# Antibody Fv variants against a Microbacteriaceae heavy metal transporter

The starting design was an antibody Fv modelled against a heavy metal transporter from Microbacteriaceae, possibly a single domain of it.

Target: MASTCACCAPSQSAAVPPVSTKSDSATTAEFGVTGMTCSHCVGAVTEEIGGIEGVSDVRVELVVGGTSTVTVVSDRPISQGVVAAAVDEAGYVLAPTS

Starting design: VH: EVQLVESGGGLVQPGGSLRLSCAASGFTSDDLIMHWVRQAPGKGLEWVAYIDLEYDLISYADSVKGRFTISADTSKNTAYLQMNSLRAEDTAVYYCAREEKGRGYYYGIAYWGQGTLVTVSS VL: DIQMTQSPSSLSASVGDRVTITCRASQSINRFLAWYQQKPGKAPKLLIYSATSLQSGVPSRFSGSRSGTDFTLTISSLQPEDFATYYCQQLESSPFTFGQGTKVEIK

Predicted starting complex, target first:
């Protein structure tokens, strides 16, 4: 976690009011996913993760042959176990956290 | 209202080249996953190539790899198939086809042109 | 490459019959399977996407099902306009292979 979160997540700066989000409770998390090689792979992961309650957006930076980055925007923290289950349901593997 | 129109087919000698075009109109999304699918006379469907411009993905069937090149020009909503070193077995109706990404997730090719005939004969 | 083995290669049926066509993938393709109908001289028409989802405008007598790597297209009560050739296609990984087709003919 960055000590200063200024995106769609809650901001704690007393000097600057929040200006960038539609919700003070929105959070953003990144996850690594291995094994994605095509458009339909990205679509499957996006669909499964997008079905998790509280998730409002899923973005993927595809790295063929490596670890792709999946960014999850949600109104609550989403556990790694829940994300791993969704990724597994799509047929892929959540990379270990480093 | 949504249309895909192929052009560029015709008669060509073995070893020759043709460039097929697929013009798209009536789509509200600029997401482009475009396929070329061919069908030899009296035969089944054979997938040839696709392009996904969002992720810069291109792939080909082994039967055409190294001889065919797929490309797209998003400013013209047009995909192309450059076919070089043509062989008799490339004789087929060539369909362009498009997936629909903008309405959410979708595993199927919903939009097809009517095809353009390529005949490779000496 | 993923092979899609479609059976039968042809069948004869009467109007009103229940028709079942199967497609087996040589490896897991998850739900990334589509079914198409093609009539002579026409482009293919998408019937079923994502293995079981009915495409907009397709009659409800068409349905798809999945059991592991076995996929089935069912026409619950065959109509005169359903005599055509049917293809499955996997969309999990390139090359996005089709089955060899099943021709449905009038008995």
């Amino acid at each position: 976690m960055a000590s200063t979160c200024a995106c769609c997540a809650p901001s704690q700066s007393a000097a600057v009011p929040p200006v960038s989000t539609k919700s003070d409770s929105a959070t953003t998390a990144e996850f690594g996913v291995t094994g994605m090689t095509c458009s339909h792979c990205v679509g499957a992961v996006t669909e499964e993760i997008g079905g998790i309650e509280g998730v409002s957006d899923v973005r993927v930076e595809l790295v063929v042959g490596g670890t792709s980055t999946v960014t999850v925007v949600s109104d609550r923290p989403i556990s790694q176990g829940v994300v791993a289950a969704a990724v597994d349901e799509a047929g892929y593997v959540l990379a270990p956290t480093s | 209202e949504v249309q895909l129109v192929e052009s560029g087919g015709g008669l060509v000698q073995p070893g020759g080249s043709l460039r097929l075009s697929c013009a798209a109109s009536g789509f509200t999304s600029d997401d482009l996953i475009m396929h070329w699918v061919r069908q030899a006379p009296g035969k089944g469907l054979e997938w040839v190539a696709y392009i996904d411009l969002e992720y810069d993905l291109i792939s080909y069937a082994d039967s055409v790899k190294g001889r065919f090149t797929i490309s797209a020009d998003t400013s013209k909503n047009t995909a192309y198939l450059q076919m070089n070193s043509l062989r008799a077995e490339d004789t087929a109706v060539y369909y362009c086809a498009r997936e629909e990404k903008g309405r959410g997730y979708y595993y199927g090719i919903a939009y097809w042109g009517q095809g353009t005939l390529v005949t490779v004969s000496s | 490459d993923i092979q899609m083995t479609q059976s039968p290669s042809s069948l004869s049926a009467s109007v009103g019959d229940r028709v079942t066509i199967t497609c087996r993938a040589s490896q897991s393709i998850n739900r990334f399977l589509a079914w198409y109908q093609q009539k002579p001289g026409k482009a293919p028409k998408l019937l079923i996407y994502s293995a079981t989802s009915l495409q907009s405008g397709v009659p409800s007598r068409f349905s798809g099902s999945r059991s592991g790597t076995d996929f089935t297209l069912t026409i619950s009560s065959l109509q005169p306009e359903d005599f055509a050739t049917y293809y499955c296609q996997q969309l999990e990984s390139s090359p996005f292979t089709f089955g060899q087709g099943t021709k449905v003919e009038i008995k």

Heavy chain (HC) and light chain (LC) residues are numbered sequentially along each chain. Every structure, gain and loss described here was computed rather than measured.

The Fv sat over the target helix that begins at Ser39. HC Glu99, HC Tyr107, LC Leu91 and LC Phe96 surrounded target His40, while HC Tyr50 and Asp52 hydrogen-bonded to target Ser39. Further along, LC Arg31 formed salt bridges with target Glu47 and Glu48.

## 1. HC Leu57 to Asn, LC Phe32 to Ile, LC Phe96 to Leu

This variant ranked lower than the starting design. The original side chains had packed against target Cys38 and Leu62 (HC Leu57), Ala44 (LC Phe32) and His40 (LC Phe96). Reduced hydrophobic cover may have mattered, but no reliable pose emerged.

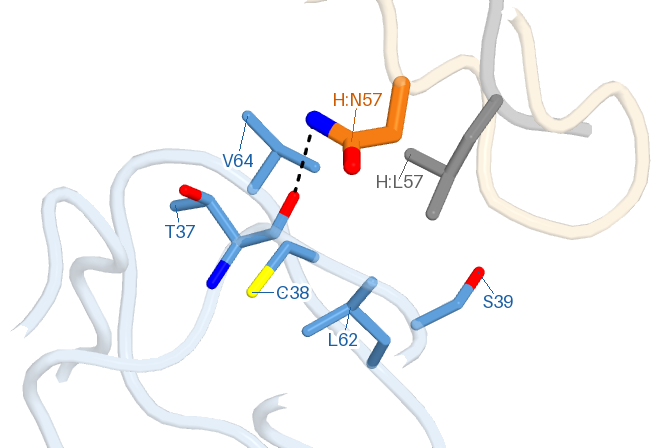
HC Leu57 to Asn near target Cys38 and Leu62, with the old side chain gray, the new one orange and target residues blue. In every panel, a dashed line is a polar contact in that particular model; the text goes by what most predictions agree on, which may be fewer bonds.

## 2. HC Arg103 to Pro, LC Phe32 to Leu, LC Ser94 to Pro

These mutations gave a large predicted gain and were carried forward. The pose shifted, with LC Leu32 packing against target His40 and Cys41 where Phe had met Ala44. HC Tyr55 gained a hydrogen bond to the target Val60 backbone. Neither proline made steady contact, though they may have stiffened their loops. The individual contributions were not separated.

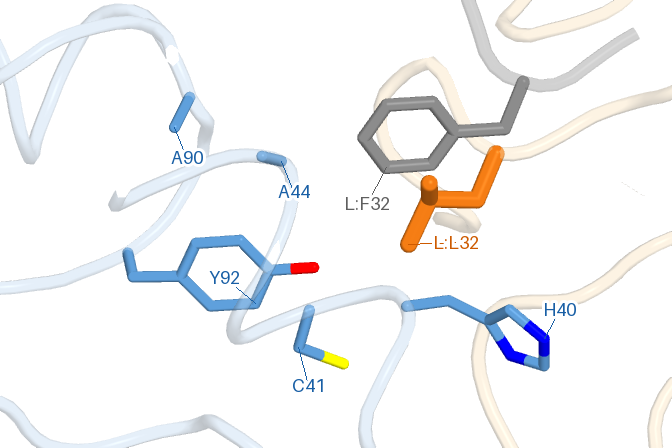
LC Phe32 to Leu beside target His40, Cys41 and Ala44.

## 3. HC Glu54 to Tyr, LC Leu91 to Thr

The pair was computed to be favorable and joined the best design so far. HC position 54 lacked steady contact before and after, and LC Thr91 preserved the packing and backbone hydrogen bond to target His40. LC Asn30 newly bonded to the target Gly91 backbone and LC Glu92 packed against target Cys41, suggesting a better-seated light chain.

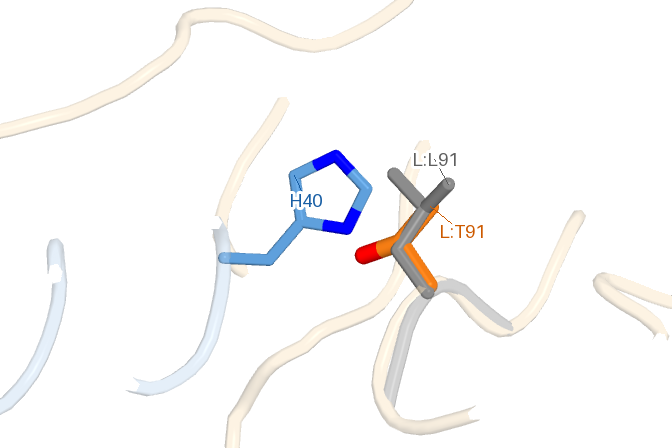
LC Leu91 to Thr beside target His40.

## 4. HC Tyr50 to Phe, HC Tyr106 to Asp, LC Arg31 to Lys

The variant ranked far below the best design so far. LC Lys31 kept the salt bridge to target Glu47 but lost arginine's contacts with Ala44 and Glu48, plausibly because an amine bridges fewer partners than a guanidinium group. HC position 50 still only grazed target Cys38, and HC Asp106 lost tyrosine's faint contact with target Ser39 and His40.

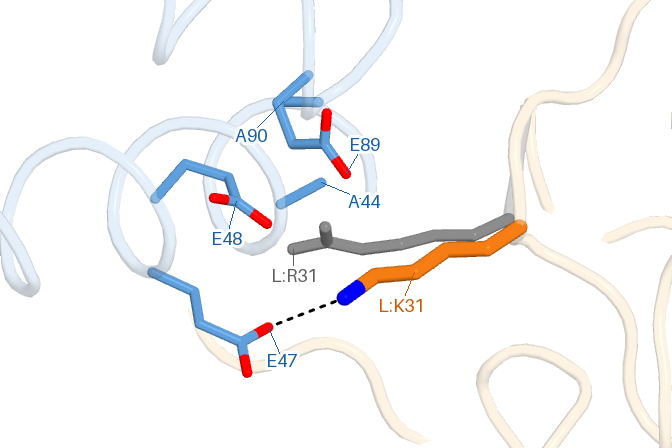
LC Arg31 to Lys near target Ala44, Glu47 and Glu48.

## 5. HC Glu99 to Asp

This mutation was predicted to be harmful. Aspartate retained the hydrogen bond to target His40 but no longer packed against it, so glutamate's extra methylene probably improved the fit.

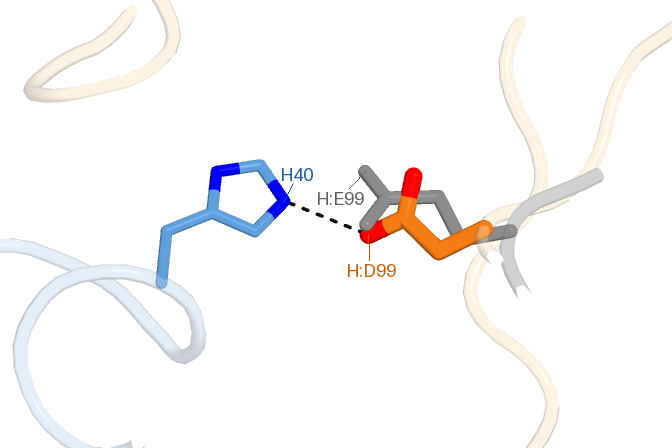
HC Glu99 to Asp beside target His40.

## 6. HC Asp52 to Gln, LC Glu92 to Met

A large predicted loss followed, and the complex could not be placed with confidence. HC Asp52 had hydrogen-bonded to target Ser39, while LC Glu92 had bonded to target Thr37 and Tyr92 and packed against Cys41. Removing either carboxylate may have disrupted a polar anchor.

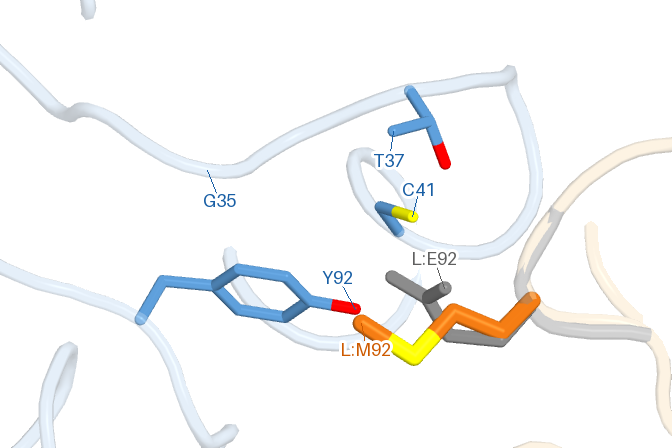
LC Glu92 to Met, laid onto the earlier pose, near target Thr37, Cys41 and Tyr92.

## 7. HC Tyr54 to Glu, LC Leu32 to Phe, LC Thr91 to Leu

Restoring these starting residues was computed to be strongly unfavorable. LC Phe32 lay against target Ala44 and Tyr92 instead of His40 and Cys41. LC Leu91 still held target His40, and HC Glu54 just brushed target Ser39. HC Tyr55, LC Asn30 and LC Arg31 lost hydrogen bonds. The two prolines, which remained, were apparently insufficient by themselves.

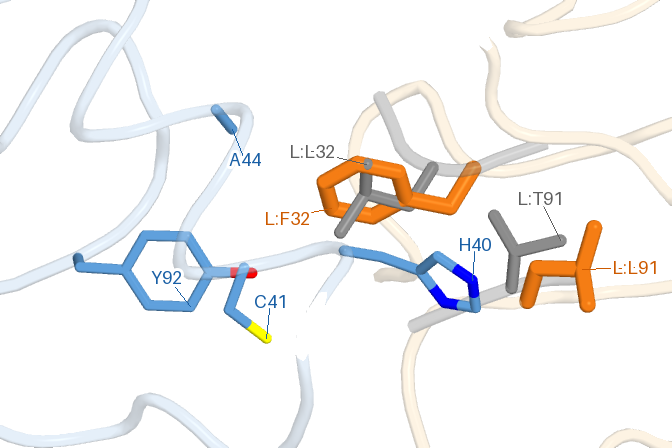
LC Leu32 to Phe and Thr91 to Leu near target His40, Cys41, Ala44 and Tyr92.

## 8. LC Phe96 to Trp

This variant was expected to be a much weaker binder. Tryptophan packed against target Cys38 and His40 as phenylalanine had, although LC Asn30 lost its bond to target Gly91. The larger ring may have crowded the site, but the contacts did not explain so large a drop.

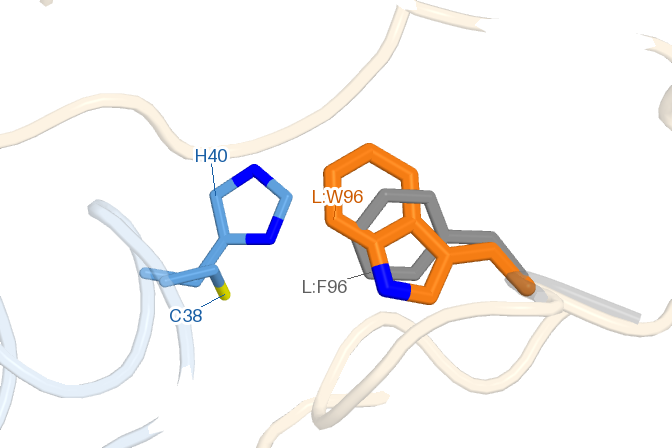
LC Phe96 to Trp beside target Cys38 and His40, with the old binder laid onto the new pose.

## 9. HC Asp52 to Asn, LC Arg31 to Asn

Together these mutations ranked much lower, and no dependable pose was found. They removed the charges that had faced target Ser39 and the acidic Glu47 and Glu48, respectively. Short, neutral asparagine could not replace arginine's salt bridges, though either mutation may have contributed.

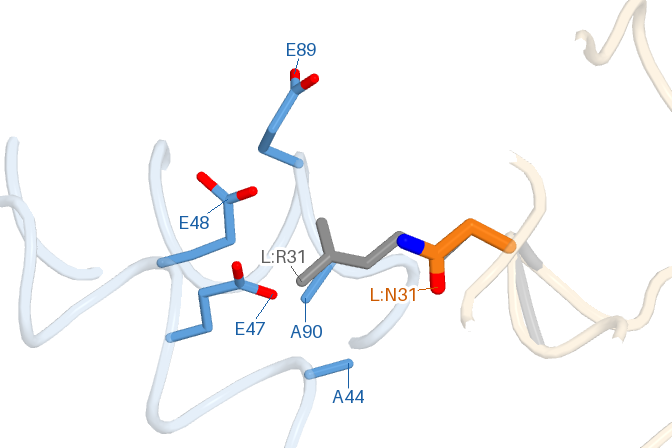
LC Arg31 to Asn, laid onto the earlier pose, near target Ala44, Glu47 and Glu48.

## 10. LC Phe96 to Leu

Tested alone, this mutation produced a predicted loss. Leucine gave up target Cys38 and scarcely reached His40, while LC Asn30, Glu92 and Ser93 also lost contacts. Together with the tryptophan result, this suggested a site sized for a phenyl ring.

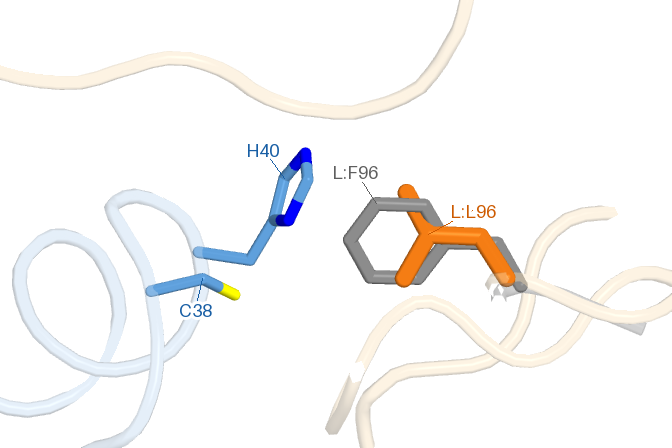
LC Phe96 to Leu beside target Cys38 and His40.

## 11. LC Leu32 to Arg, LC Ser93 to Asn, LC Phe96 to Asp

This combination was predicted to be very harmful, and its pose was uncertain. LC Leu32 and Phe96 had packed around target Cys38, His40 and Cys41, and LC Ser93 against target Thr37. Burying charges in place of nonpolar side chains was a likely cost.

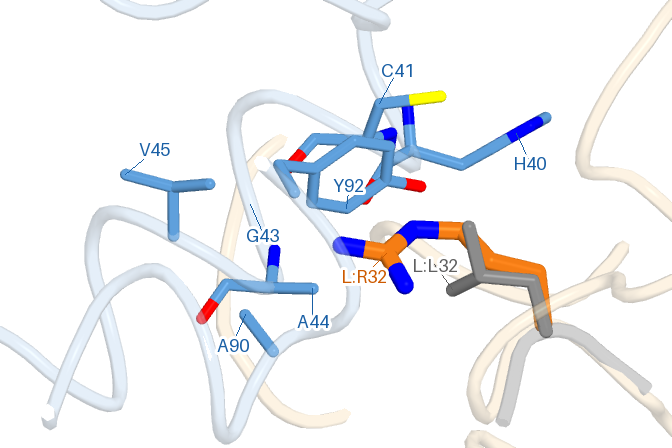
LC Leu32 to Arg, laid onto the earlier pose, near target His40 and Cys41.

## 12. HC Leu57 to Trp, LC Asn30 to Arg, LC Arg31 to Leu

The outcome was a large predicted loss. In a shifted pose, HC Trp57 packed against target Ser39, Val42 and Leu62, where leucine had made only glancing contact, but HC Tyr55 lost packing there. LC Arg30 kept the bond to target Gly91 but not to Tyr92. LC Leu31 made no steady contact, forfeiting the salt bridges, which the added packing apparently could not offset.

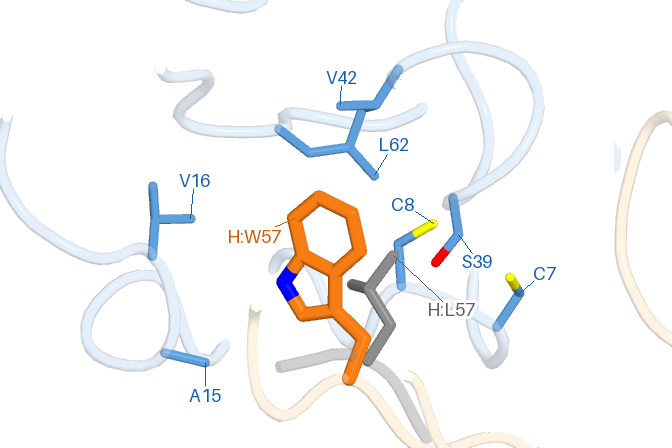
HC Leu57 to Trp near target Ser39, Val42 and Leu62, with the old binder laid onto the new pose.

## 13. HC Tyr106 to His

Histidine here ranked lower than tyrosine, which had only skimmed target Ser39 and His40. Its backbone hydrogen-bonded to target His40, and HC Tyr107 gained a bond to target Ala44, while LC Arg31 stopped packing against that alanine. These contacts did not clearly account for the decline.

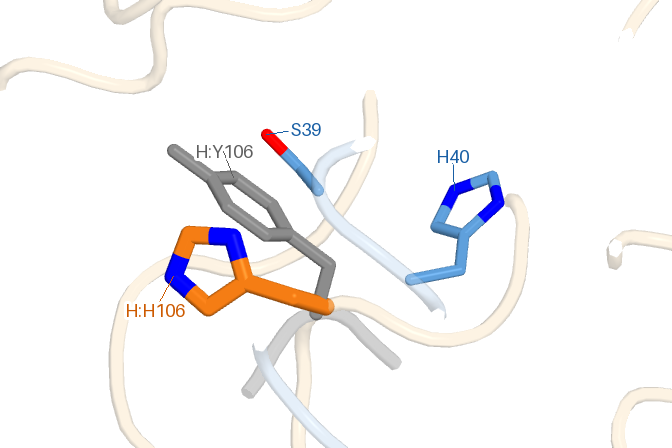
HC Tyr106 to His near target Ser39 and His40.

## 14. HC Glu99 to Ser

This variant was expected to bind far more weakly, and no convincing pose was obtained. Serine was probably too short to replace glutamate's hydrogen bond and packing with target His40. Aspartate, which kept the bond, had cost less.

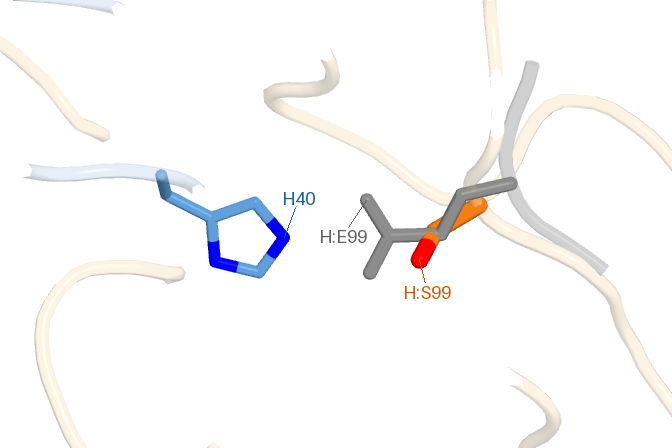
HC Glu99 to Ser, laid onto the earlier pose, beside target His40.

## 15. HC Tyr106 to Glu

This mutation was predicted to be helpful and was retained. Unlike the loosely engaged tyrosine, glutamate packed against target Gly43, Ala44 and Glu47. The HC Tyr105 backbone gained a bond to target Glu47, and HC Tyr107 packed against target Ser39. Closer fit apparently outweighed both the like charge of target Glu47 and the loss of its salt bridge with LC Arg31.

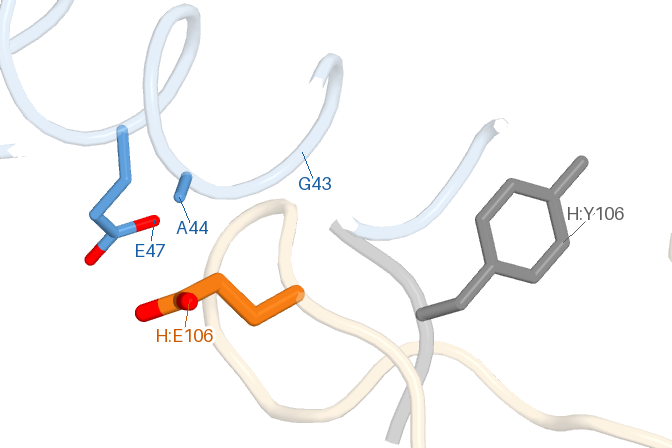
HC Tyr106 to Glu near target Gly43, Ala44 and Glu47, with the old binder laid onto the new pose.

## The best design and what the target favored

The best design combined HC Tyr54, Pro103 and Glu106 with LC Leu32, Thr91 and Pro94. It ranked far above the start and had a confidently predicted interface.

Final design: VH: EVQLVESGGGLVQPGGSLRLSCAASGFTSDDLIMHWVRQAPGKGLEWVAYIDLYYDLISYADSVKGRFTISADTSKNTAYLQMNSLRAEDTAVYYCAREEKGPGYEYGIAYWGQGTLVTVSS VL: DIQMTQSPSSLSASVGDRVTITCRASQSINRLLAWYQQKPGKAPKLLIYSATSLQSGVPSRFSGSRSGTDFTLTISSLQPEDFATYYCQQTESPPFTFGQGTKVEIK

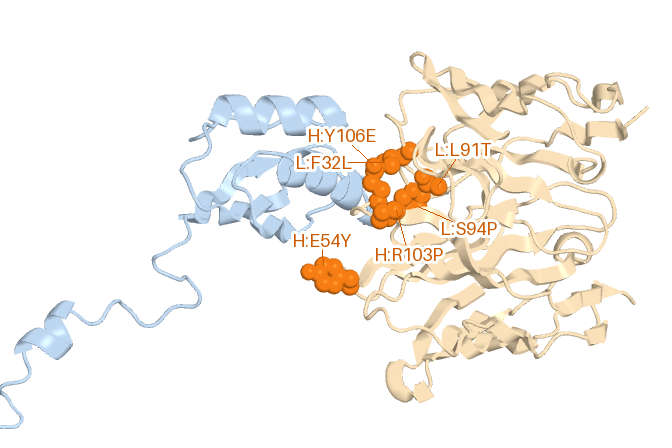
The whole final complex, with the target pale blue, the binder pale orange and side chains differing from the start as orange spheres.

The predictions favored enclosing target His40 with a long carboxylate at HC position 99 and a phenyl ring at LC position 96, and placing glutamate at HC position 106 against the helix. Single mutations supported each of these choices.

Less directly, they favored LC Leu32 against target His40 and Cys41, LC Arg31 facing the helix's acidic residues, HC Asp52 bonding to target Ser39, and LC Asn30 and Glu92 bonding to target Tyr92. HC Tyr55 covered target Val42 and Leu62 but was never varied.

The predictions argued against shortening HC Glu99, resizing LC Phe96, and combinations that replaced LC Arg31 or HC Asp52 or introduced charges at the nonpolar positions around target His40.